# A helical minibinder against a Pedobacter PKD domain-containing protein

The target is a PKD domain-containing protein from Pedobacter, possibly just one domain of it.

Target sequence: MKIEKLIGCLLIVAMSFVACKKTSERVIDCFGESFLLSVHVKVNEANGKQVATEVKYLGSKTISGIKWEYGDGSTESTTGLVGNHTYASAGTYTVKARVSFRDGKSSCEVDPTKNVSIQ

Its site combines largely hydrophobic helical stretches, including F17, F31, F35 and L36, with strands bearing H40, K56 and K114. The binder has 77 residues and three helices.

Starting binder: SAFARALEITYILLDYYLNNDPSDEDAEELESKMKNLFKLYISFFEENGEYEYARILSELRKEVMAIIEEGRKERHQ

Co-folded model of the target and the binder:
């Protein structure tokens, strides 16, 4: 099958289902959203124990909030996609973003993670 | 439907992969997400007796992985 026809077929089918707003408005597909979320962690160049974290989201659902868990017992709640943290000790930490989605009265949580090495 | 959702997510990931010139790290993450997407959705359809959907996704996976491989080669020129 040629790539052009494959991509075209995907687009036509996807647009048909995306245009069905009534179904989307009643149920949030948390399983599917997990593939569209990631956590990126940037270690500060001047202070290797300081990080900026960010949720990257390729989907179209509304994120209502993020609770960050930095892996050292510290947490931070944000309304934006960016978190900031300074670790007290070197180590390998798992950063978790507890991402909340809201669609009317329906809600769900997806928890992408990223490991970071602090020197 | 779950099948339509699987196709939609595949499109979003592939479109981003092809049109945003991702770094090697970002490209590897996207490839991993697409592989997991196919693995989990294909298993889901097989477990639920939706064998034709599983077959279609298996063929789509082959085409998508080929597109990703060609993109990887072009980035490393």
């Amino acid at each position: 099958m040629k790539i052009e026809k494959l991509i075209g077929c995907l687009l036509i089918v996807a647009m048909s289902f995306v245009a069905c707003k009534k179904t989307s408005e009643r149920v949030i597909d948390c399983f599917g959203e997990s593939f569209l979320l990631s956590v990126h962690v940037k270690v500060n160049e001047a202070n290797g124990k300081q990080v900026a974290t960010e949720v990257k989201y390729l989907g179209s659902k509304t994120i209502s909030g993020i609770k960050w868990e930095y892996g050292d017992g510290s947490t931070e709640s944000t309304t934006g996609l960016v978190g900031n943290h300074t670790y007290a000790s070197a180590g390998t930490y798992t950063v978790k973003a507890r991402v909340s989605f809201r669609d009317g009265k329906s809600s769900c949580e997806v928890d992408p993670t990223k490991n970071v090495s602090i020197q | 439907s779950a099948f339509a959702r699987a196709l939609e997510i595949t499109y979003i990931l592939l479109d981003y992969y092809l049109n945003n010139d991702p770094s090697d790290e970002d490209a590897e993450e996207l490839e991993s997400k697409m592989k997991n997407l196919f693995k989990l959705y294909i298993s889901f359809f097989e477990e639920n007796g939706e064998y034709e959907y599983a077959r279609i996704l298996s063929e789509l996976r082959k085409e998508v992985m080929a597109i990703i491989e060609e993109g990887r080669k072009e980035r490393h020129q």

All structures and binding effects here are computed, not measured. Each variant is built on and compared with the reference, the best design so far. Replacements always name binder residues.

## D26E

With D26E present, the binder's hold is predicted to tighten. Aspartate at this helix 2 position only grazes target H40. Glutamate, one methylene longer, rests against H40 and forms a salt bridge with target K56, while binder E29 gains one with target K114. Extra reach probably explains the gain, and this variant becomes the reference.

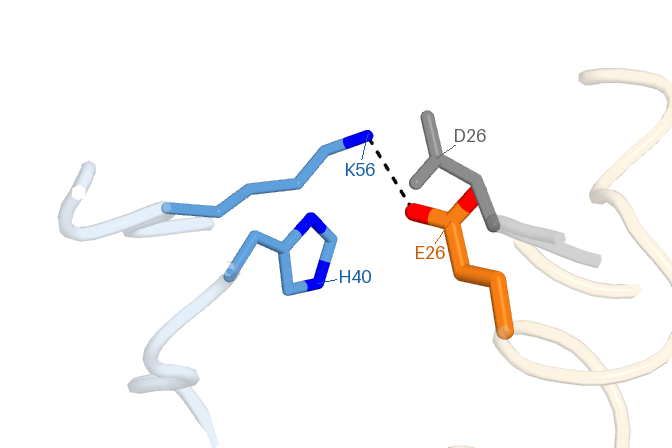
D26E beside target H40 and K56, with the old side chain gray, the new one orange and target residues blue, as in all close-ups. Only one of the repeated predictions is pictured each time, with dashes for its possible hydrogen bonds; only those that persist from model to model count as bonds in the text.

## E25R and E63D

The model predicts impaired binding for E25R with E63D. Arginine in helix 2 gives up the salt bridge to target K114, while position 63 in helix 3 has no steady contact in either design. Charge reversal near a lysine is the likelier cause, though it is not isolated. The reference stays.

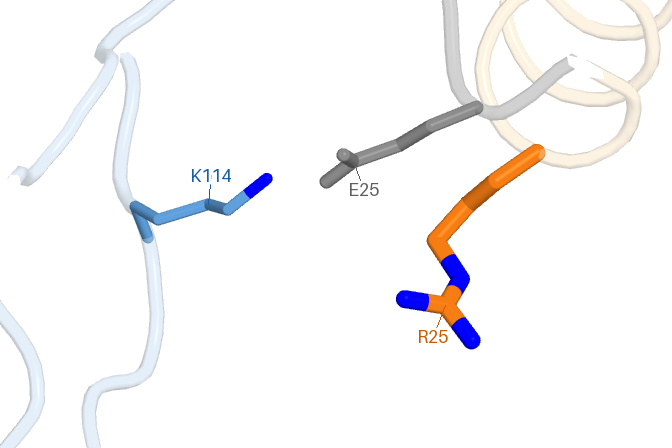
E25R with target K114.

## L14H and E29Q

For L14H with E29Q, the prediction is much worse. Neither residue at position 14 in helix 1 engages the target steadily. In helix 2, glutamine loses E29's hydrogen bond to target H40 and salt bridge to target K114, and binder E26 loses its bridge too. Lost charge is a plausible cause, and the pair is discarded.

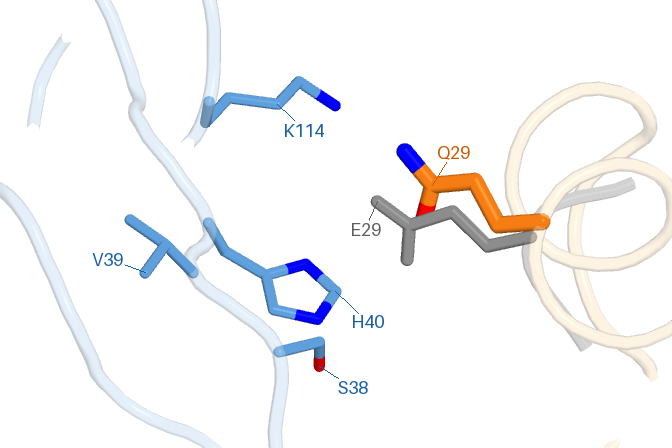
E29Q with target S38, V39, H40 and K114.

## E26D and E29N

With E26D and E29N together, the modelled hold loosens greatly. D26 hydrogen-bonds to target H40 but no longer pairs with target K56, and the short, neutral N29 finds no steady partner. Both replacements remove a salt bridge, so neither can be singled out. Neither is kept.

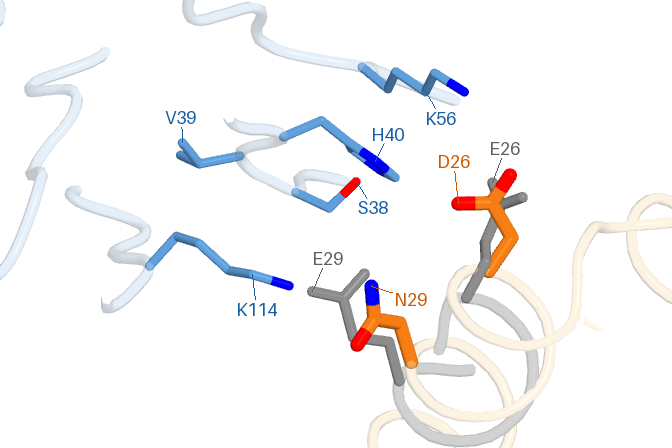
E29N and E26D with target S38, V39, H40, K56 and K114.

## D21N and E74A

The model predicts improved binding for D21N with E74A. Neither loop position 21 nor helix 3 position 74 has a steady target contact before or after. Elsewhere, binder L7 gains packing on target F17, and binder L18 on target I7. Any effect seems indirect, and both replacements enter the reference.

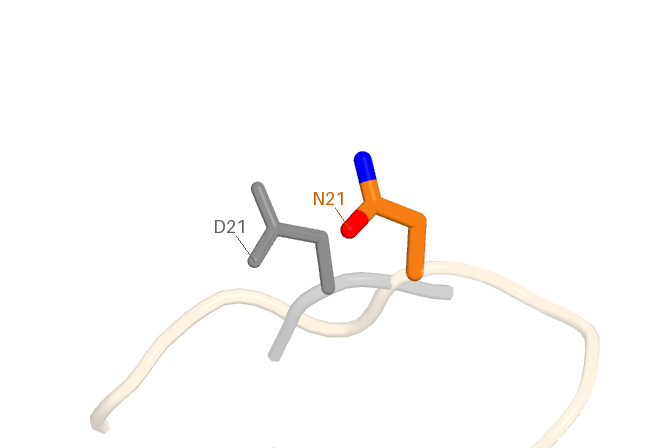
D21N, with no target residue close enough to draw.

## E29Q

For E29Q alone, the prediction is much worse. Glutamine matches glutamate in length, yet merely brushes target H40 and K114, losing both the hydrogen bond and the salt bridge. This suggests that the position needs the carboxylate itself. E29 is retained.

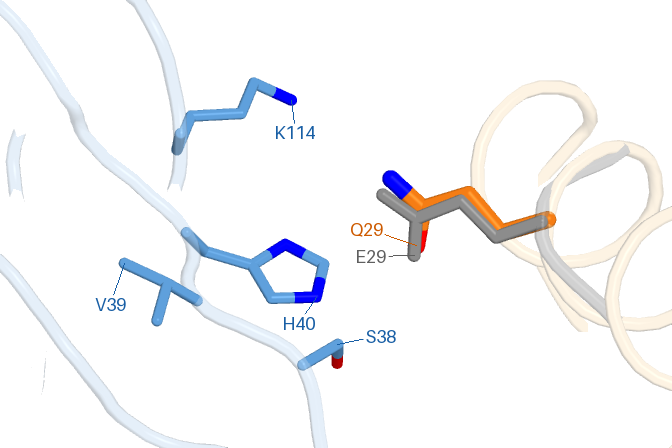
E29Q with target S38, V39, H40 and K114.

## R5Y

With R5Y in place, the predicted hold stays about the same. Arginine in helix 1 forms salt bridges with target D29 and E33. Tyrosine lies against both and hydrogen-bonds to target E33 and K61. The pose shifts, adding packing on target F35 and losing some on target F17, changes that may cancel. R5 stays.

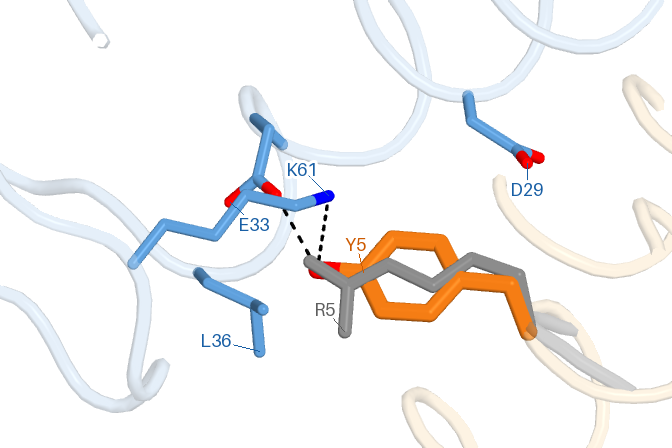
R5Y with target D29, E33, L36 and K61, the old binder laid onto the new pose.

## L7V and E29I

The model predicts impaired binding for L7V with E29I. Leucine in helix 1 packs against target V13 and F17, which the shorter valine does not. Isoleucine can supply neither of E29's polar bonds, and the pose shifts. Either loss could contribute, and the pair is dropped.

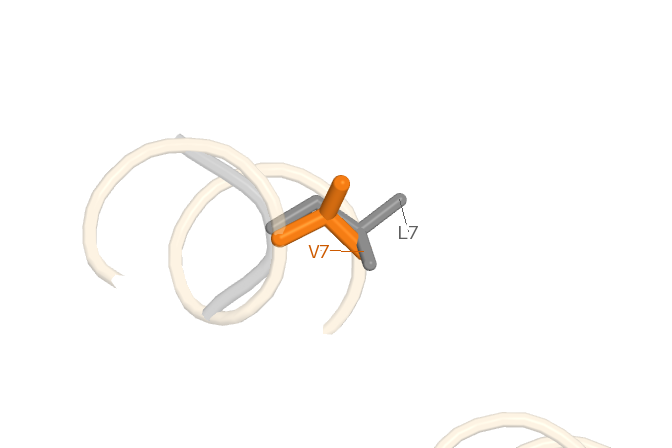
L7V, the old binder laid onto the new pose, with no target residue close enough to draw.

## I9M and Y16I

For I9M with Y16I, both in helix 1, the prediction is much worse. Methionine keeps I9's contacts with target G32 and L36 but loses target F35. Isoleucine keeps Y16's contact with target L58 but loses its packing and hydrogen bond with target K56. The pose moves, and the two effects cannot be separated. The reference stands.

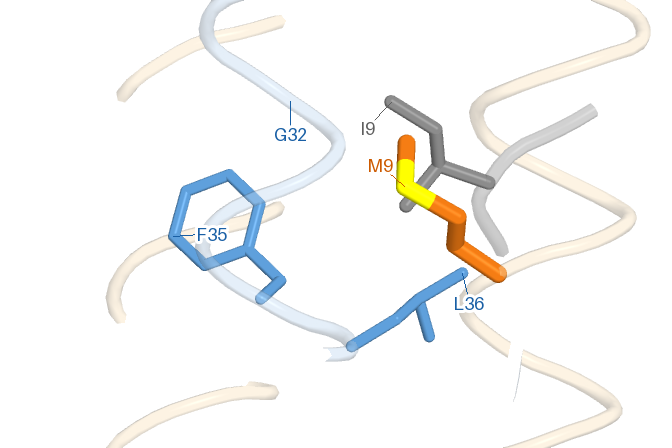
I9M with target G32, F35 and L36.

## S1K

With S1K present, the hold is expected to loosen greatly. The N-terminal serine only skims target K21, and lysine only skims target V27. Binder E26 loses its packing on target H40, but these small changes do not explain so large a drop. Serine stays.

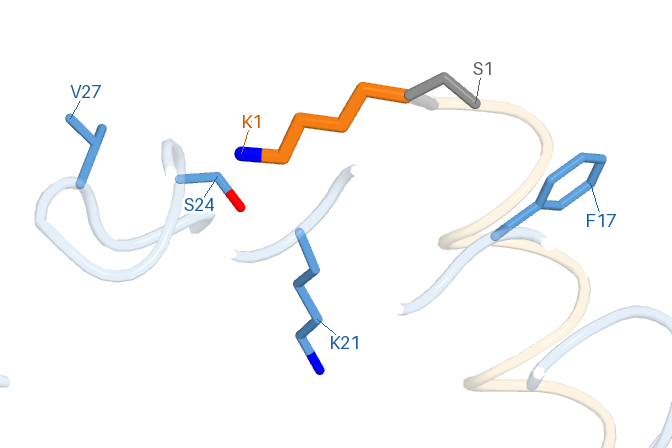
S1K with target F17, K21, S24 and V27.

## I12Y and K33R

The model predicts severely impaired binding for I12Y with K33R. In the reference, I12 in helix 1 nestles against target L36 and L58, and K33 in helix 2 hydrogen-bonds to the backbone of target L37. The variant cannot be placed reliably, so its contacts are unknown. Crowding by larger side chains is one possibility. Both are discarded.

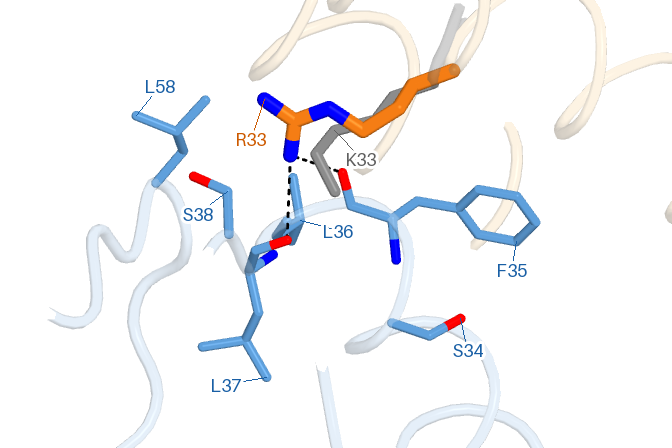
K33R with target S34, F35, L36, L37, S38 and L58.

## Y16D

For Y16D, the prediction is little different. Aspartate replaces tyrosine's hydrogen bond and packing at target K56 with a salt bridge, and still touches target L58. The pose shifts, losing packing on target F17 and I7, which may offset the new charge pair. Y16 remains.

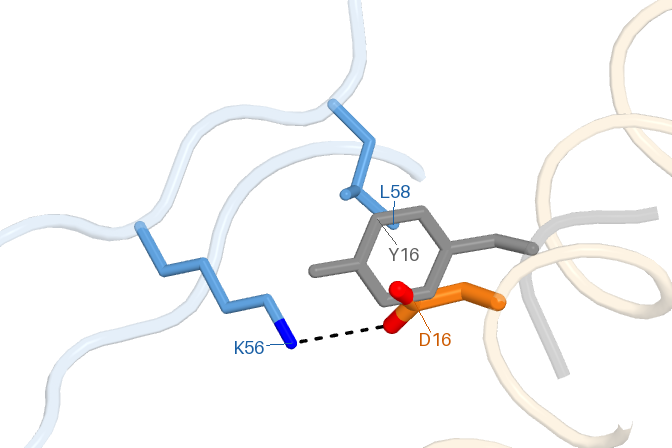
Y16D with target K56 and L58.

## L40S and F45L

With L40S and F45L in helix 2, the computed hold tightens. Leucine at 40 touches target F31 and F35, whereas serine touches only F31. Position 45 has no steady contact either way. The contacts do not account for the gain, and neither replacement is tested alone. Both join the reference.

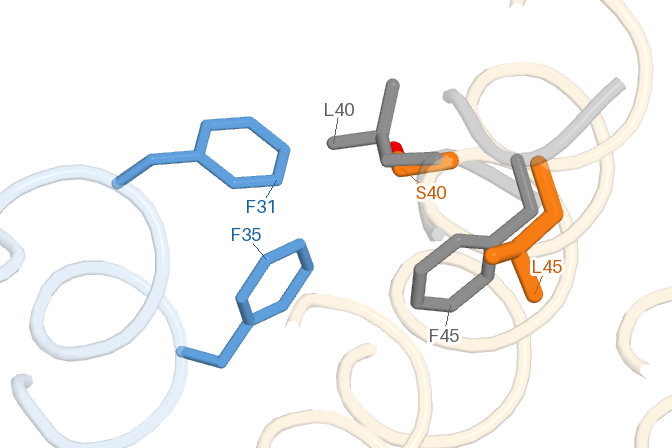
L40S and F45L with target F31 and F35.

## E26D

The model predicts impaired binding for E26D alone. Aspartate loses the salt bridge to target K56 and scarcely reaches target H40, while binder E29 loses its hydrogen bond to that histidine. With charge unchanged, length appears to matter. E26 is retained.

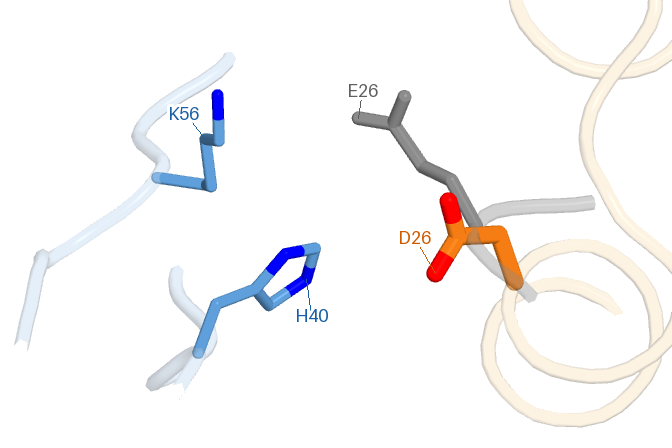
E26D with target H40 and K56.

## A4E

For A4E, the prediction is essentially unchanged. Alanine in helix 1 sits against target F17, while glutamate makes only glancing contact. An acid offers little to an aromatic face, but this small contact appears dispensable. A4 stays.

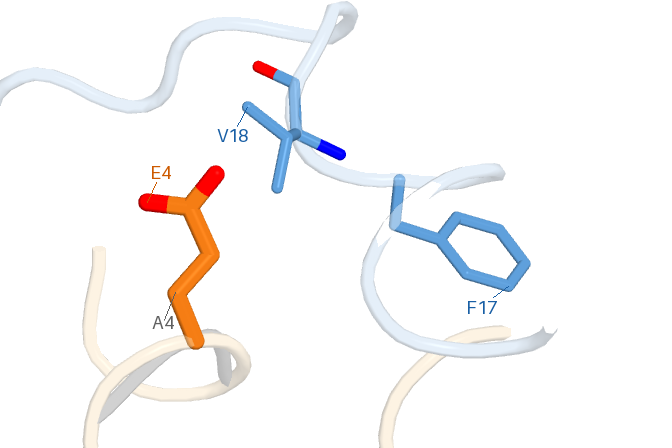
A4E with target F17 and V18, the old binder laid onto the new pose.

## E29Q on the updated reference

With E29Q in this background, the predicted hold loosens. Glutamine only grazes target S38, H40 and K114, forming neither of glutamate's bonds. The drop is smaller than before but again points to the charge. The reference is unchanged.

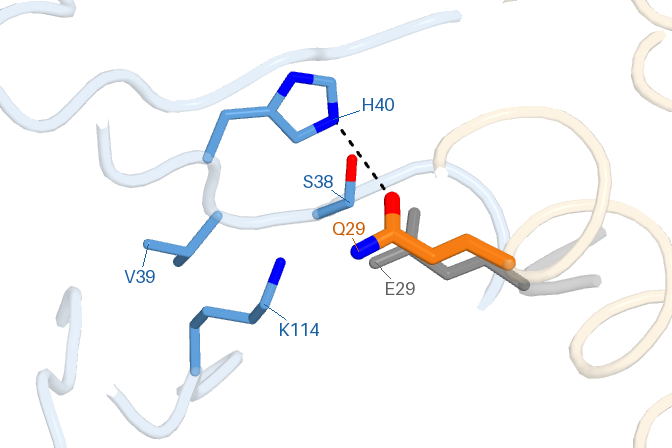
E29Q with target S38, V39, H40 and K114.

## E26Q

The model predicts severely impaired binding for E26Q. Glutamine keeps the length but has no steady contact with target H40 or K56, and binder Y16 also loses its packing on that lysine. Taken with E26D, this suggests a need for both reach and negative charge. E26 stays.

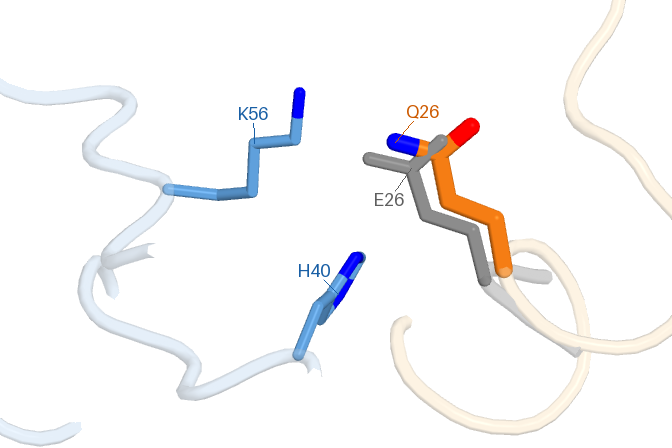
E26Q with target H40 and K56.

## The resulting design

The best design carries D21N, D26E, L40S, F45L and E74A. It is predicted to bind far better than the starting binder, with a confidently modelled interface.

Final binder: SAFARALEITYILLDYYLNNNPSDEEAEELESKMKNLFKSYISFLEENGEYEYARILSELRKEVMAIIEEGRKARHQ

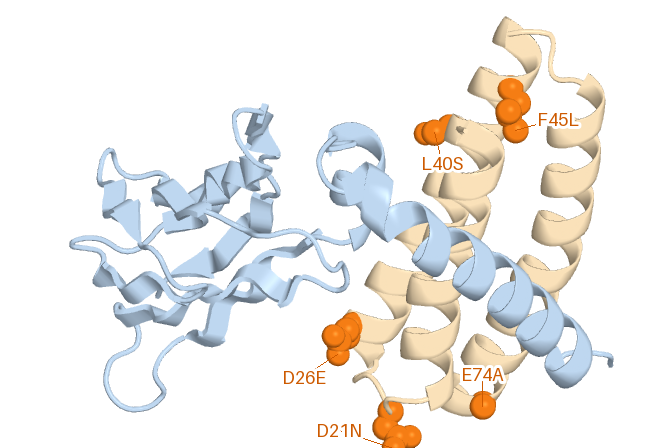
The whole final complex, with the target pale blue, the binder pale orange and side chains that differ from the start as orange spheres.

## What this target wants from a binder

The predictions most clearly favor glutamates on helix 2: binder E26 facing target H40 and K56, and binder E29 facing target H40 and K114. They disfavor shortening the first or neutralizing either. On weaker evidence, they also favor an acid at binder position 25, beside target K114.

The modelled hydrophobic contacts rest largely on helix 1: binder L7 meets target V13, binder I9, I12 and L13 meet target L36, and binder Y11 meets target L10 and L11. Binder L37 and Y41 cover target F35, while binder L60 and I67 meet the target's N-terminal helix. The predictions favor keeping the aliphatic residues at binder positions 7, 9 and 12 and the lysine at 33, although these change only in pairs and the other hydrophobic positions just named are untested.

Binder position 4 tolerates alanine or glutamate, position 5 arginine or tyrosine, and position 16 tyrosine or aspartate, both of which engage target K56. Position 40 accepts serine, at least alongside F45L. Lysine at position 1 and the I12Y and K33R combination are strongly disfavored in the predictions.